A binder for this site on the hydrogenase maturation protease of an Acidobacteriota bacterium faces mixed chemistry. Leucine, isoleucine, proline and phenylalanine side chains lie among acidic residues and exposed backbone groups. Covering the greasy parts is generally favorable, but polar groups that lose their water need new partners.

The target sequence is: MTTAIYGIGNILMGDDGAGPAVIRHLSAHYTLGDGAVLEDLGTPSLDLPSYLIGYDKVVFIDAVAADAPPGTIRVYSRDEITAVAPGIRISPHEPSINDALIILDFAGNAPRDVVLVGIVPETLDGGIALSQAVADAVPRAAEVVMRELQFLM

The starting design, an 83-residue minibinder, is: GYYVEVRKDGDVAYLFLRDPDGDLVGSARLTFDPDSSDDEDELRRQRLLAGAAAAQLAIDNGITDPRTRRRMYREARDAFDAQ

Predicted structure:
Amino acid sequence: MTTAIYGIGNILMGDDGAGPAVIRHLSAHYTLGDGAVLEDLGTPSLDLPSYLIGYDKVVFIDAVAADAPPGTIRVYSRDEITAVAPGIRISPHEPSINDALIILDFAGNAPRDVVLVGIVPETLDGGIALSQAVADAVPRAAEVVMRELQFLM
Amino acid sequence: GYYVEVRKDGDVAYLFLRDPDGDLVGSARLTFDPDSSDDEDELRRQRLLAGAAAAQLAIDNGITDPRTRRRMYREARDAFDAQ
Repeated sequence: MTTAIYGIGNILMGDDGAGPAVIRHLSAHYTLGDGAVLEDLGTPSLDLPSYLIGYDKVVFIDAVAADAPPGTIRVYSRDEITAVAPGIRISPHEPSINDALIILDFAGNAPRDVVLVGIVPETLDGGIALSQAVADAVPRAAEVVMRELQFLM
Repeated sequence: GYYVEVRKDGDVAYLFLRDPDGDLVGSARLTFDPDSSDDEDELRRQRLLAGAAAAQLAIDNGITDPRTRRRMYREARDAFDAQ
């Protein structure tokens, strides 16, 4: 079983830096087992499919648009990512998570299990600082990620 | 290191995985819908498919290093565009 945990987002665009921040928090406070990779991808653009190939499970951490207070954490399964993907995509980058999965399904090498841990942003205005609501959510999102990894045991 | 070559021939793309000495290690073939040549969005997606296929070809031939897999993907994607 090989698992990748990826933070996505632009740290220069306010709360779009939530995913990378959770990766930094995980790196500082947790020890992952063998076969797990923890990486801040930033904004991978056309390279996104390449980060998924060769893993059984991928957990994404990203800012998501949802009708909920800033700092709310939502967990999306592969099928739910498809349903919310157009609304999740805050950056103009292609392909989206969903687009990458479709390409890999066609190629026959999509991960068997994909989860998105989404954090609702307060603001995406320029700057490297997270809003207080999202900053407070970072440790909680990290705990959610660790629970998702435990379902593989 | 290892590298991948892409050759398009009509609606088919061939991928060739070669070792550092240039010897063929493995190959793959992708077949596309002939009608897709009129759809620019589909053509752009085909380059990403070529990348994914190249990374899988590398895995199938024992290349397990993630950085190398990602390089195979990028090289095939870019080579596909150049055809």

The binder meets the target mainly through two helices, and each round edits the current lead, the best design up to that point. All structures and changes in binding described here are computed, not measured.

Round 1 combines R to M at position 47 with R to F at position 69. With both applied, predicted binding is enhanced. On the first helix, R47 only grazes target L46, whereas M47 packs against it. On the second, R69 gives up a hydrogen bond to the backbone of target I53, and F69 rests against that residue instead. Binder R70 also gains a hydrogen bond to the backbone of target S50, while binder A55 leaves target I53. Matching nonpolar side chains to nonpolar surface plausibly helps, though neither edit can be credited alone. Both are carried forward.

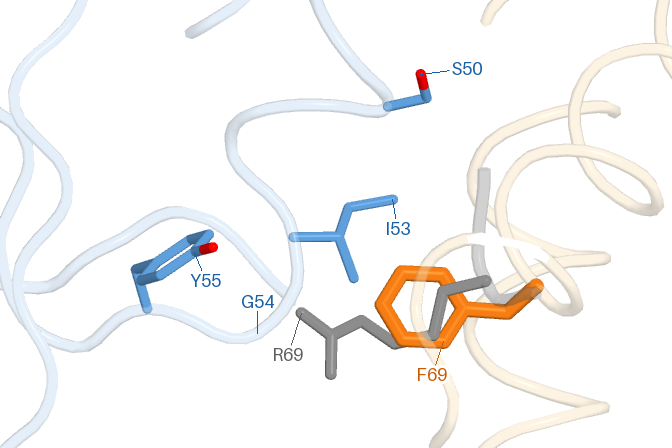
R to F at position 69 beside target S50, I53, G54 and Y55, with the old side chain in gray, the new one in orange and target residues in blue. Only one of the repeated predictions is pictured each time, with dashes for its possible hydrogen bonds; a bond that most other predictions lack is treated as absent in the text.

Round 2 changes L to M at position 49. Against the current lead, the variant wins on predicted affinity. From the first helix, L49 touches target I103, F106 and A107, and M49 keeps I103 and F106. Binder F32 now reaches target F106 too, although binder M47 loses target L46. The unbranched, flexible methionine may let the binder settle better around that aromatic ring. The edit is kept.

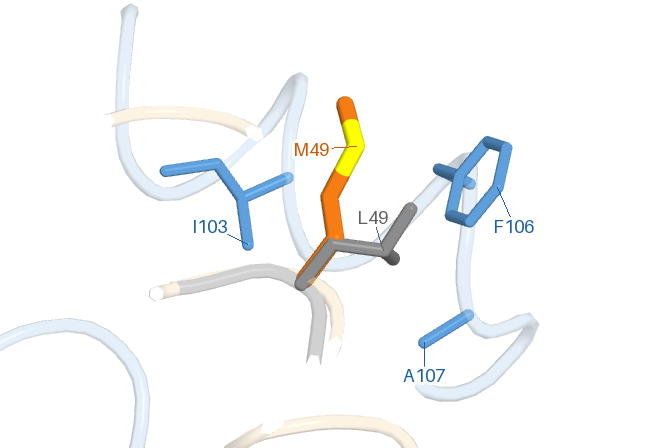
L to M at position 49, with target I103, F106 and A107.

Round 3 changes R to K at position 44. Between this variant and the current lead, neither is predicted to be the better binder. R44, on the first helix, lies against target L46 and H93 and hydrogen-bonds to the H93 backbone. K44 trades all of this for a salt bridge with target E94. The exchange appears to be even, and the current lead stands.

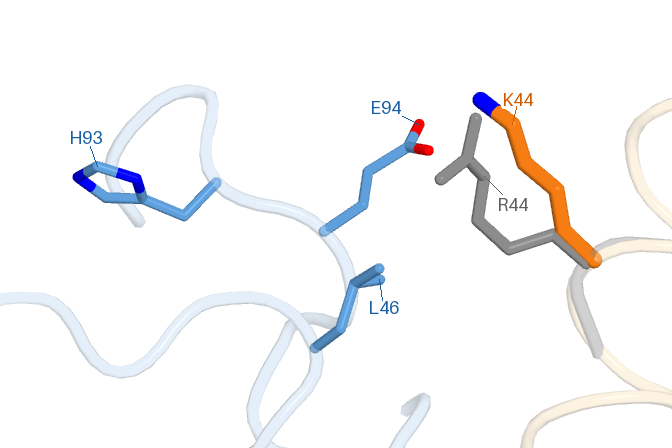
R to K at position 44, with target L46, H93 and E94.

Round 4 pairs R to I at position 45 with L to M at position 48, both on the first helix. In the prediction, the pair seems to hurt binding. R45 only brushes target I103, while I45 packs against target I90. M48 keeps the leucine's contacts with target L46, P95 and I103 and adds P49. Packing also appears along target I53 to Y55, but binder F32 loses target F106 and binder R70 loses its bond to target S50. Touching more residues need not mean fitting better, and neither edit is kept.

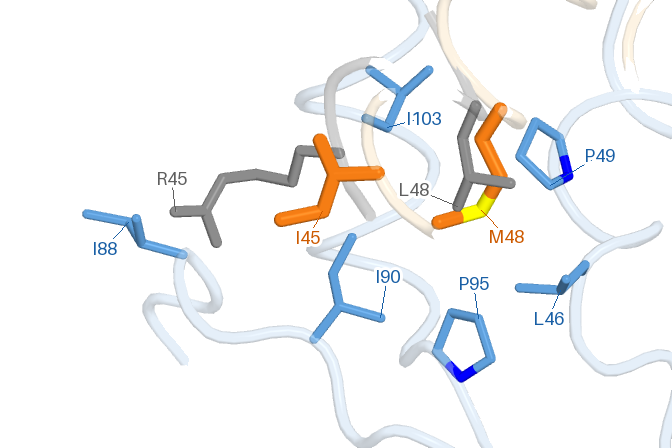
R to I at position 45 and L to M at position 48, with target L46, P49, I90, P95 and I103.

Round 5 changes Y to F at position 73. Once this edit is introduced, the modelled interaction weakens. Either ring, projecting from the second helix, sits against target P49 and S50, but only tyrosine has the hydroxyl that hydrogen-bonds to the backbone of target L46. No other contact changes, so the loss of that bond is the likely cause. Y73 stays.

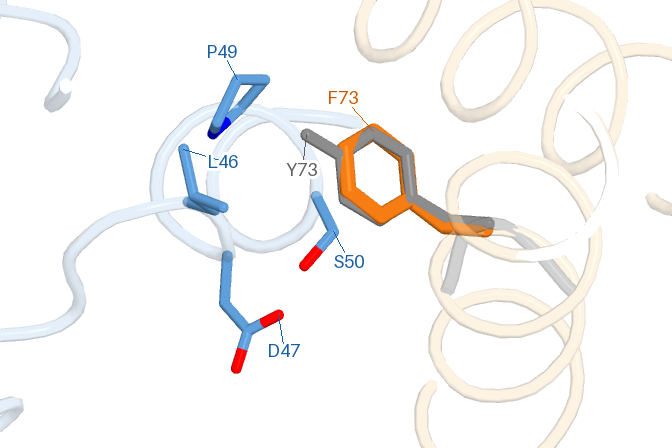
Y to F at position 73, with target L46, D47, P49 and S50.

Round 6 joins L to M at position 48 with Y to F at position 73. The computed change in binding is a decrease. M48 again adds target P49, F73 again lacks the bond to target L46, and binder F32 comes away from target F106. The methionine's longer reach evidently does not make up for the missing hydroxyl, and the pair is dropped.

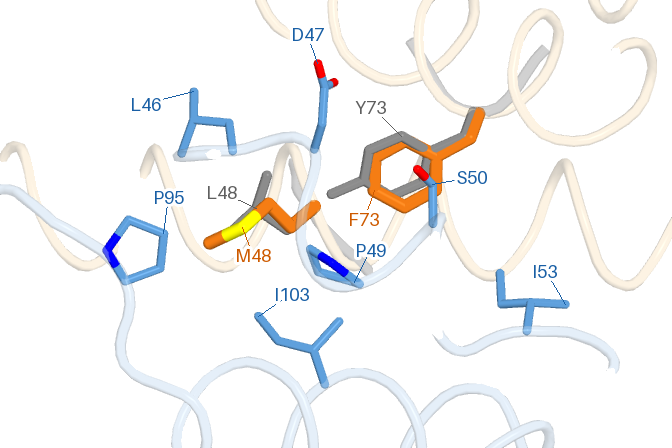
L to M at position 48 and Y to F at position 73, with target L46, P49, S50, P95 and I103.

Round 7 changes A to S at position 52. With it applied, binding is expected to be reduced. A52, on the first helix, makes a backbone hydrogen bond to target N109. S52 loses this and only skims target P49, I53, I103, L104, A107 and N109. Binder F32 and M49 also lose target F106 and I103, respectively. These surroundings are mostly nonpolar, so a hydroxyl probably sheds its water without finding a good partner. A52 stays.

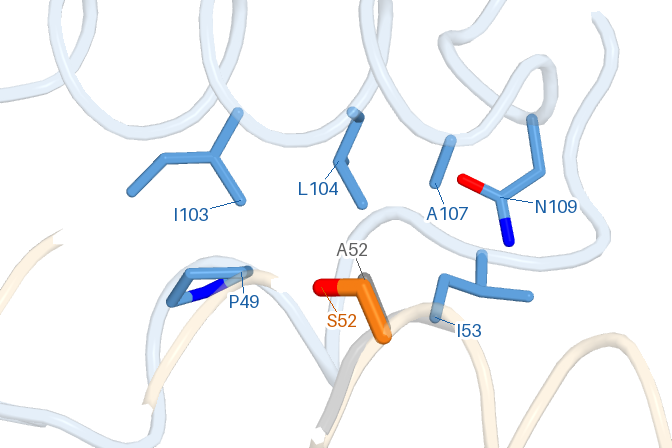
A to S at position 52, with target P49, I53, I103, L104, A107 and N109.

Round 8 combines D to A at position 35 with R to M at position 44. This variant beats the current lead on predicted affinity. Position 35 lies in a loop and has no stable contact with the target before or after. M44 gives up the arginine's contact with target L46 and its bond to the H93 backbone, and lies against target H93 and P95. Nearby, binder R45 gains a salt bridge with target D99, and binder M47 returns to target L46. The benefit may come partly through these neighbors, but it cannot be assigned to either edit. Both are carried forward.

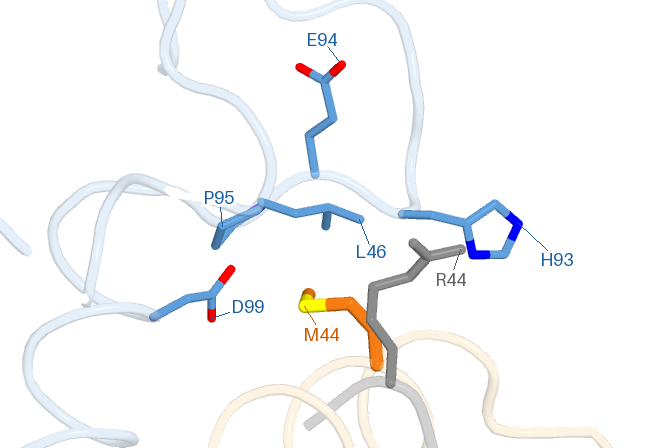
R to M at position 44, with target L46, H93, E94, P95 and D99.

Round 9 pairs R to Y at position 70 with R to P at position 77. Of the two designs, the current lead is by far the better predicted binder. In it, R70 lies against target S50 and Y51 and bonds to the S50 backbone, while R77 touches target L46 and forms a salt bridge with target D47. The variant cannot be placed reliably on the target, so its contacts are unknown. It removes both arginines, and proline, lacking a backbone NH, may also distort the second helix. Both edits are discarded.

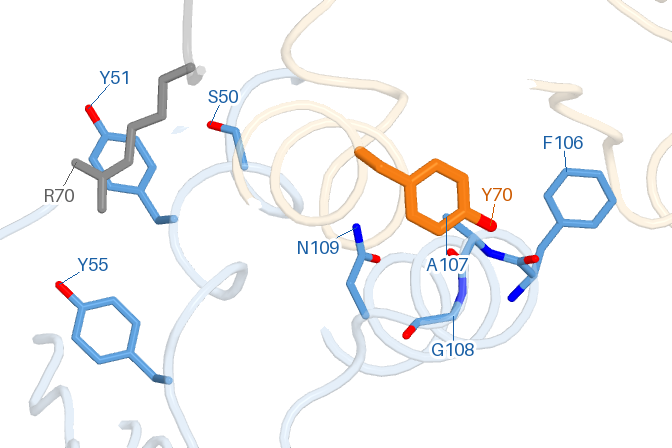
R to Y at position 70, with the variant laid onto the earlier design's pose near target S50, Y51, Y55 and N109.

Round 10 tries L to M at position 48 with Y to F at position 73 again, now on the updated lead. The pair seems to hurt modelled binding badly. As before, M48 adds target P49 and F73 loses the bond to target L46. Binder R77 gains a bond to that backbone, but binder L30, M44 and R45 lose their contacts with target F106, P95 and D99, respectively. These wider losses may explain the steeper drop. The current lead is unchanged.

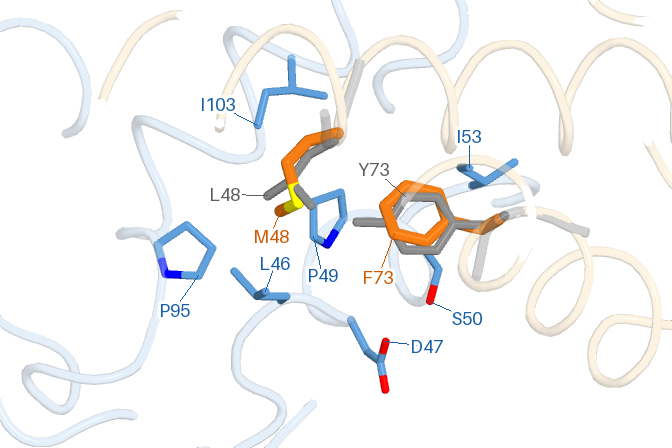
L to M at position 48 and Y to F at position 73, with target L46, D47, P49, S50, P95 and I103.

Round 11 combines P to R at position 66 with Y to F at position 73. Once they are introduced, the predicted interaction weakens sharply. P66, on the second helix, has no lasting contact, whereas R66 bonds to the backbone of target G54 and lies against target Y55. However, F73 lacks the bond to target L46, and binder A52 and R70 lose theirs to target N109 and S50. The new contacts apparently cannot offset these lost hydrogen bonds, and neither edit is kept.

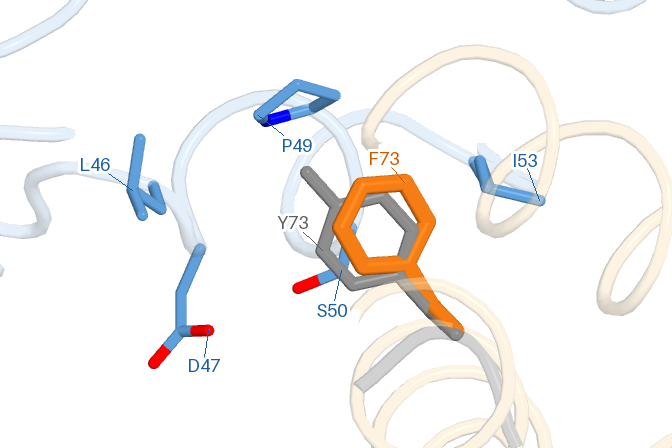
Y to F at position 73, with target L46, D47, P49, S50 and I53.

Round 12 pairs A to L at position 53 with P to R at position 66. The computed change in binding is essentially none. On the first helix, A53 hardly reaches target A107, while L53 packs against it and F106. R66 bonds to the backbone of target G54, and both packs against and bonds to target Y55. Other contacts form as well, but binder F32 and M47 lose target F106 and L46. The contacts do not clearly explain why the additions bring no benefit. The current lead stands.

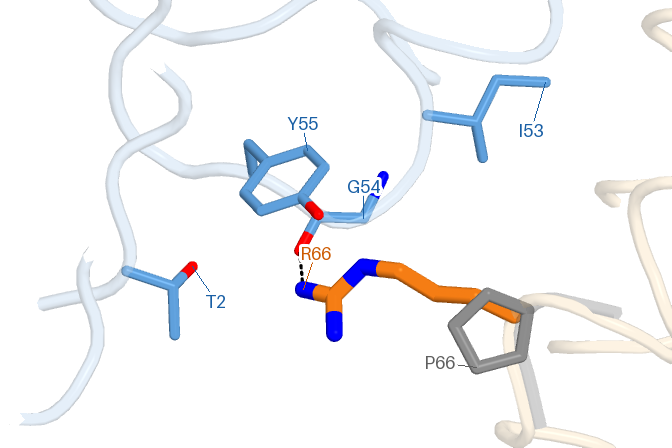
P to R at position 66, with target T2, I53, G54 and Y55.

Round 13 changes M to Q at position 44. With it applied, predicted binding is maintained. Where M44 lies against target H93 and P95, Q44 touches target L46 and bonds to the H93 backbone, much as arginine does. The salt bridge from binder R45 to target D99 disappears, as does the contact of binder M47 with target L46. The tie suggests that neither methionine here nor that salt bridge is essential. M44 stays.

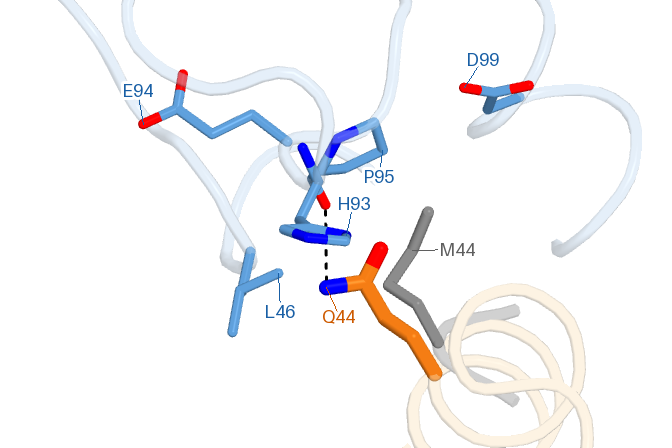
M to Q at position 44, with target L46, H93, E94, P95 and D99.

Round 14 changes M back to L at position 49. Against the current lead, the variant loses on predicted affinity. Both side chains touch target I103 and F106, but with leucine, binder L30 and F32 come away from F106, among other shifts. This agrees with round 2 and suggests that methionine helps by letting its neighbors gather around the ring. M49 is retained.

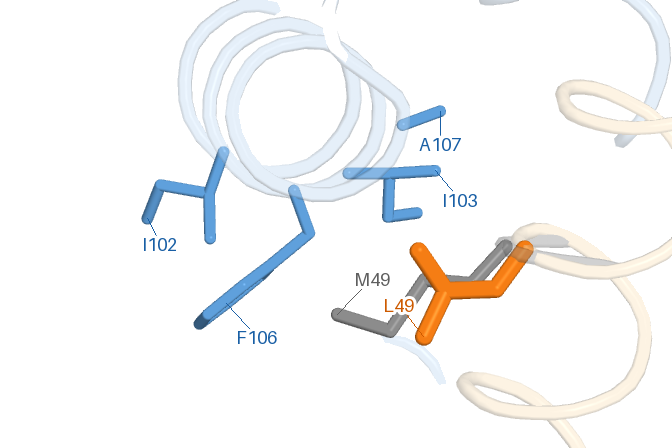
M to L at position 49, with target I102, I103, F106 and A107.

Round 15 tests L to M at position 48 alone. The edit seems to hurt computed binding. M48 adds target P49 to the leucine's L46, P95 and I103, and new packing appears elsewhere, including at target I53 and Y55. Yet binder L30 and F32 lose target F106, and binder M44 loses target P95. Branched leucine probably fits this spot better, with methionine nudging the binder away from F106. L48 stays.

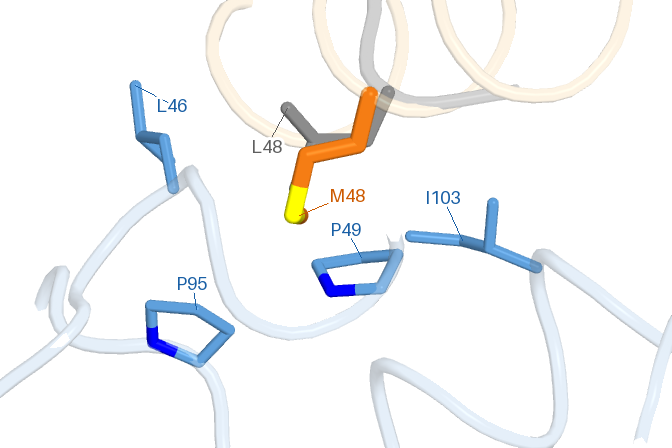
L to M at position 48, with target L46, P49, P95 and I103.

Round 16 combines R to I at position 45 with Y to F at position 73. Of the two designs, the current lead is expected to bind better. R45 pairs with target D99 and rests against target I103, while I45 holds no stable contact. F73 again lacks the bond to target L46, and binder L30 and F32 leave target F106. Each edit removes a polar interaction, so both may contribute. Neither is kept.

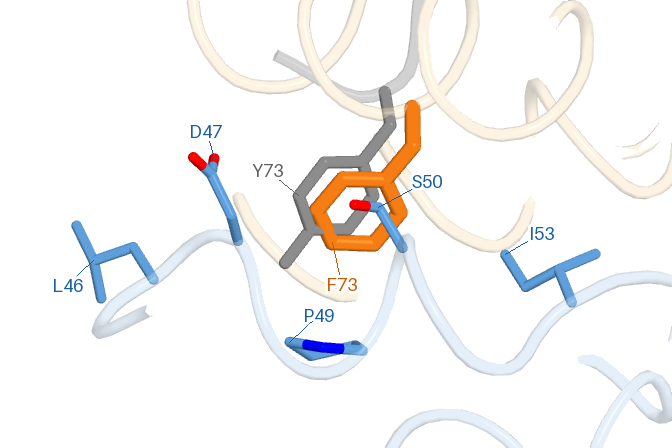
Y to F at position 73, shown among target L46, D47, P49, S50 and I53.

Round 17 tests R to I at position 45 alone. Once it is introduced, the modelled interaction weakens. The salt bridge with target D99 and the packing against target I103 both go, and binder F32, M44 and M47 lose contacts while others form elsewhere. Since round 13 loses the same salt bridge at no clear cost, charge is probably only part of the reason. Arginine's long reach may matter too, and beta-branched isoleucine is less suited to a helix. R45 stays.

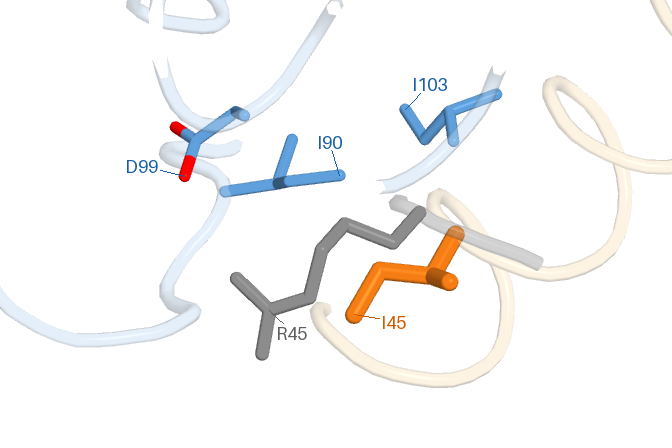
R to I at position 45, with target I90, D99 and I103.

The best design overall comes from round 8 and is predicted to bind far better than the start, with a confidently modelled interface. It carries D to A at position 35, R to M at positions 44 and 47, L to M at position 49 and R to F at position 69.

Its sequence is: GYYVEVRKDGDVAYLFLRDPDGDLVGSARLTFDPASSDDEDELMRQMLMAGAAAAQLAIDNGITDPRTFRRMYREARDAFDAQ

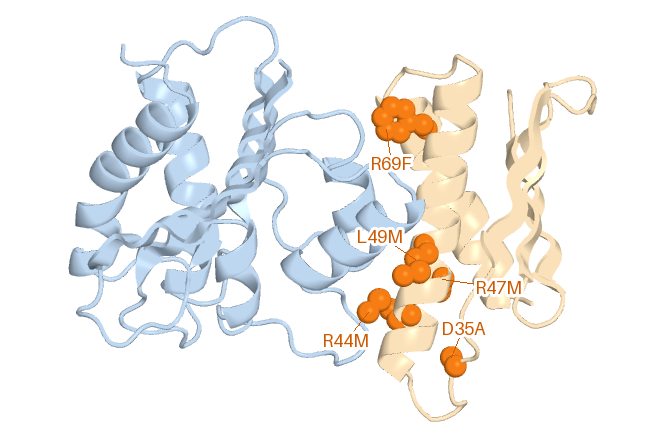
The whole final complex, with the target in pale blue, the binder in pale orange and the side chains that differ from the start as orange spheres.

The predictions favor a first helix that covers the target's nonpolar patch with particular shapes: leucine at position 48 against target L46, P95 and I103, and methionine at 49, which joins binder L30 and F32 around target F106. They favor arginine at 45, reaching target D99 and I103, and a small, nonpolar alanine at 52, which, like binder Q56, bonds to target N109. Position 44 accepts methionine or glutamine about equally. Nonpolar residues at 47 and 69, against target L46 and I53, are favored as a pair.

On the second helix, the predictions favor side chains that both pack and satisfy polar groups: Y73 for the backbone of target L46 and, though tested only together, R70 for the backbone of target S50 and R77 for target D47. They argue against removing the hydroxyl at 73, adding one at 52, exchanging leucine and methionine at 48 or 49, placing isoleucine at 45, and combining tyrosine at 70 with proline at 77. Extra contacts near target G54 and Y55 come with no predicted gain in any variant that makes them.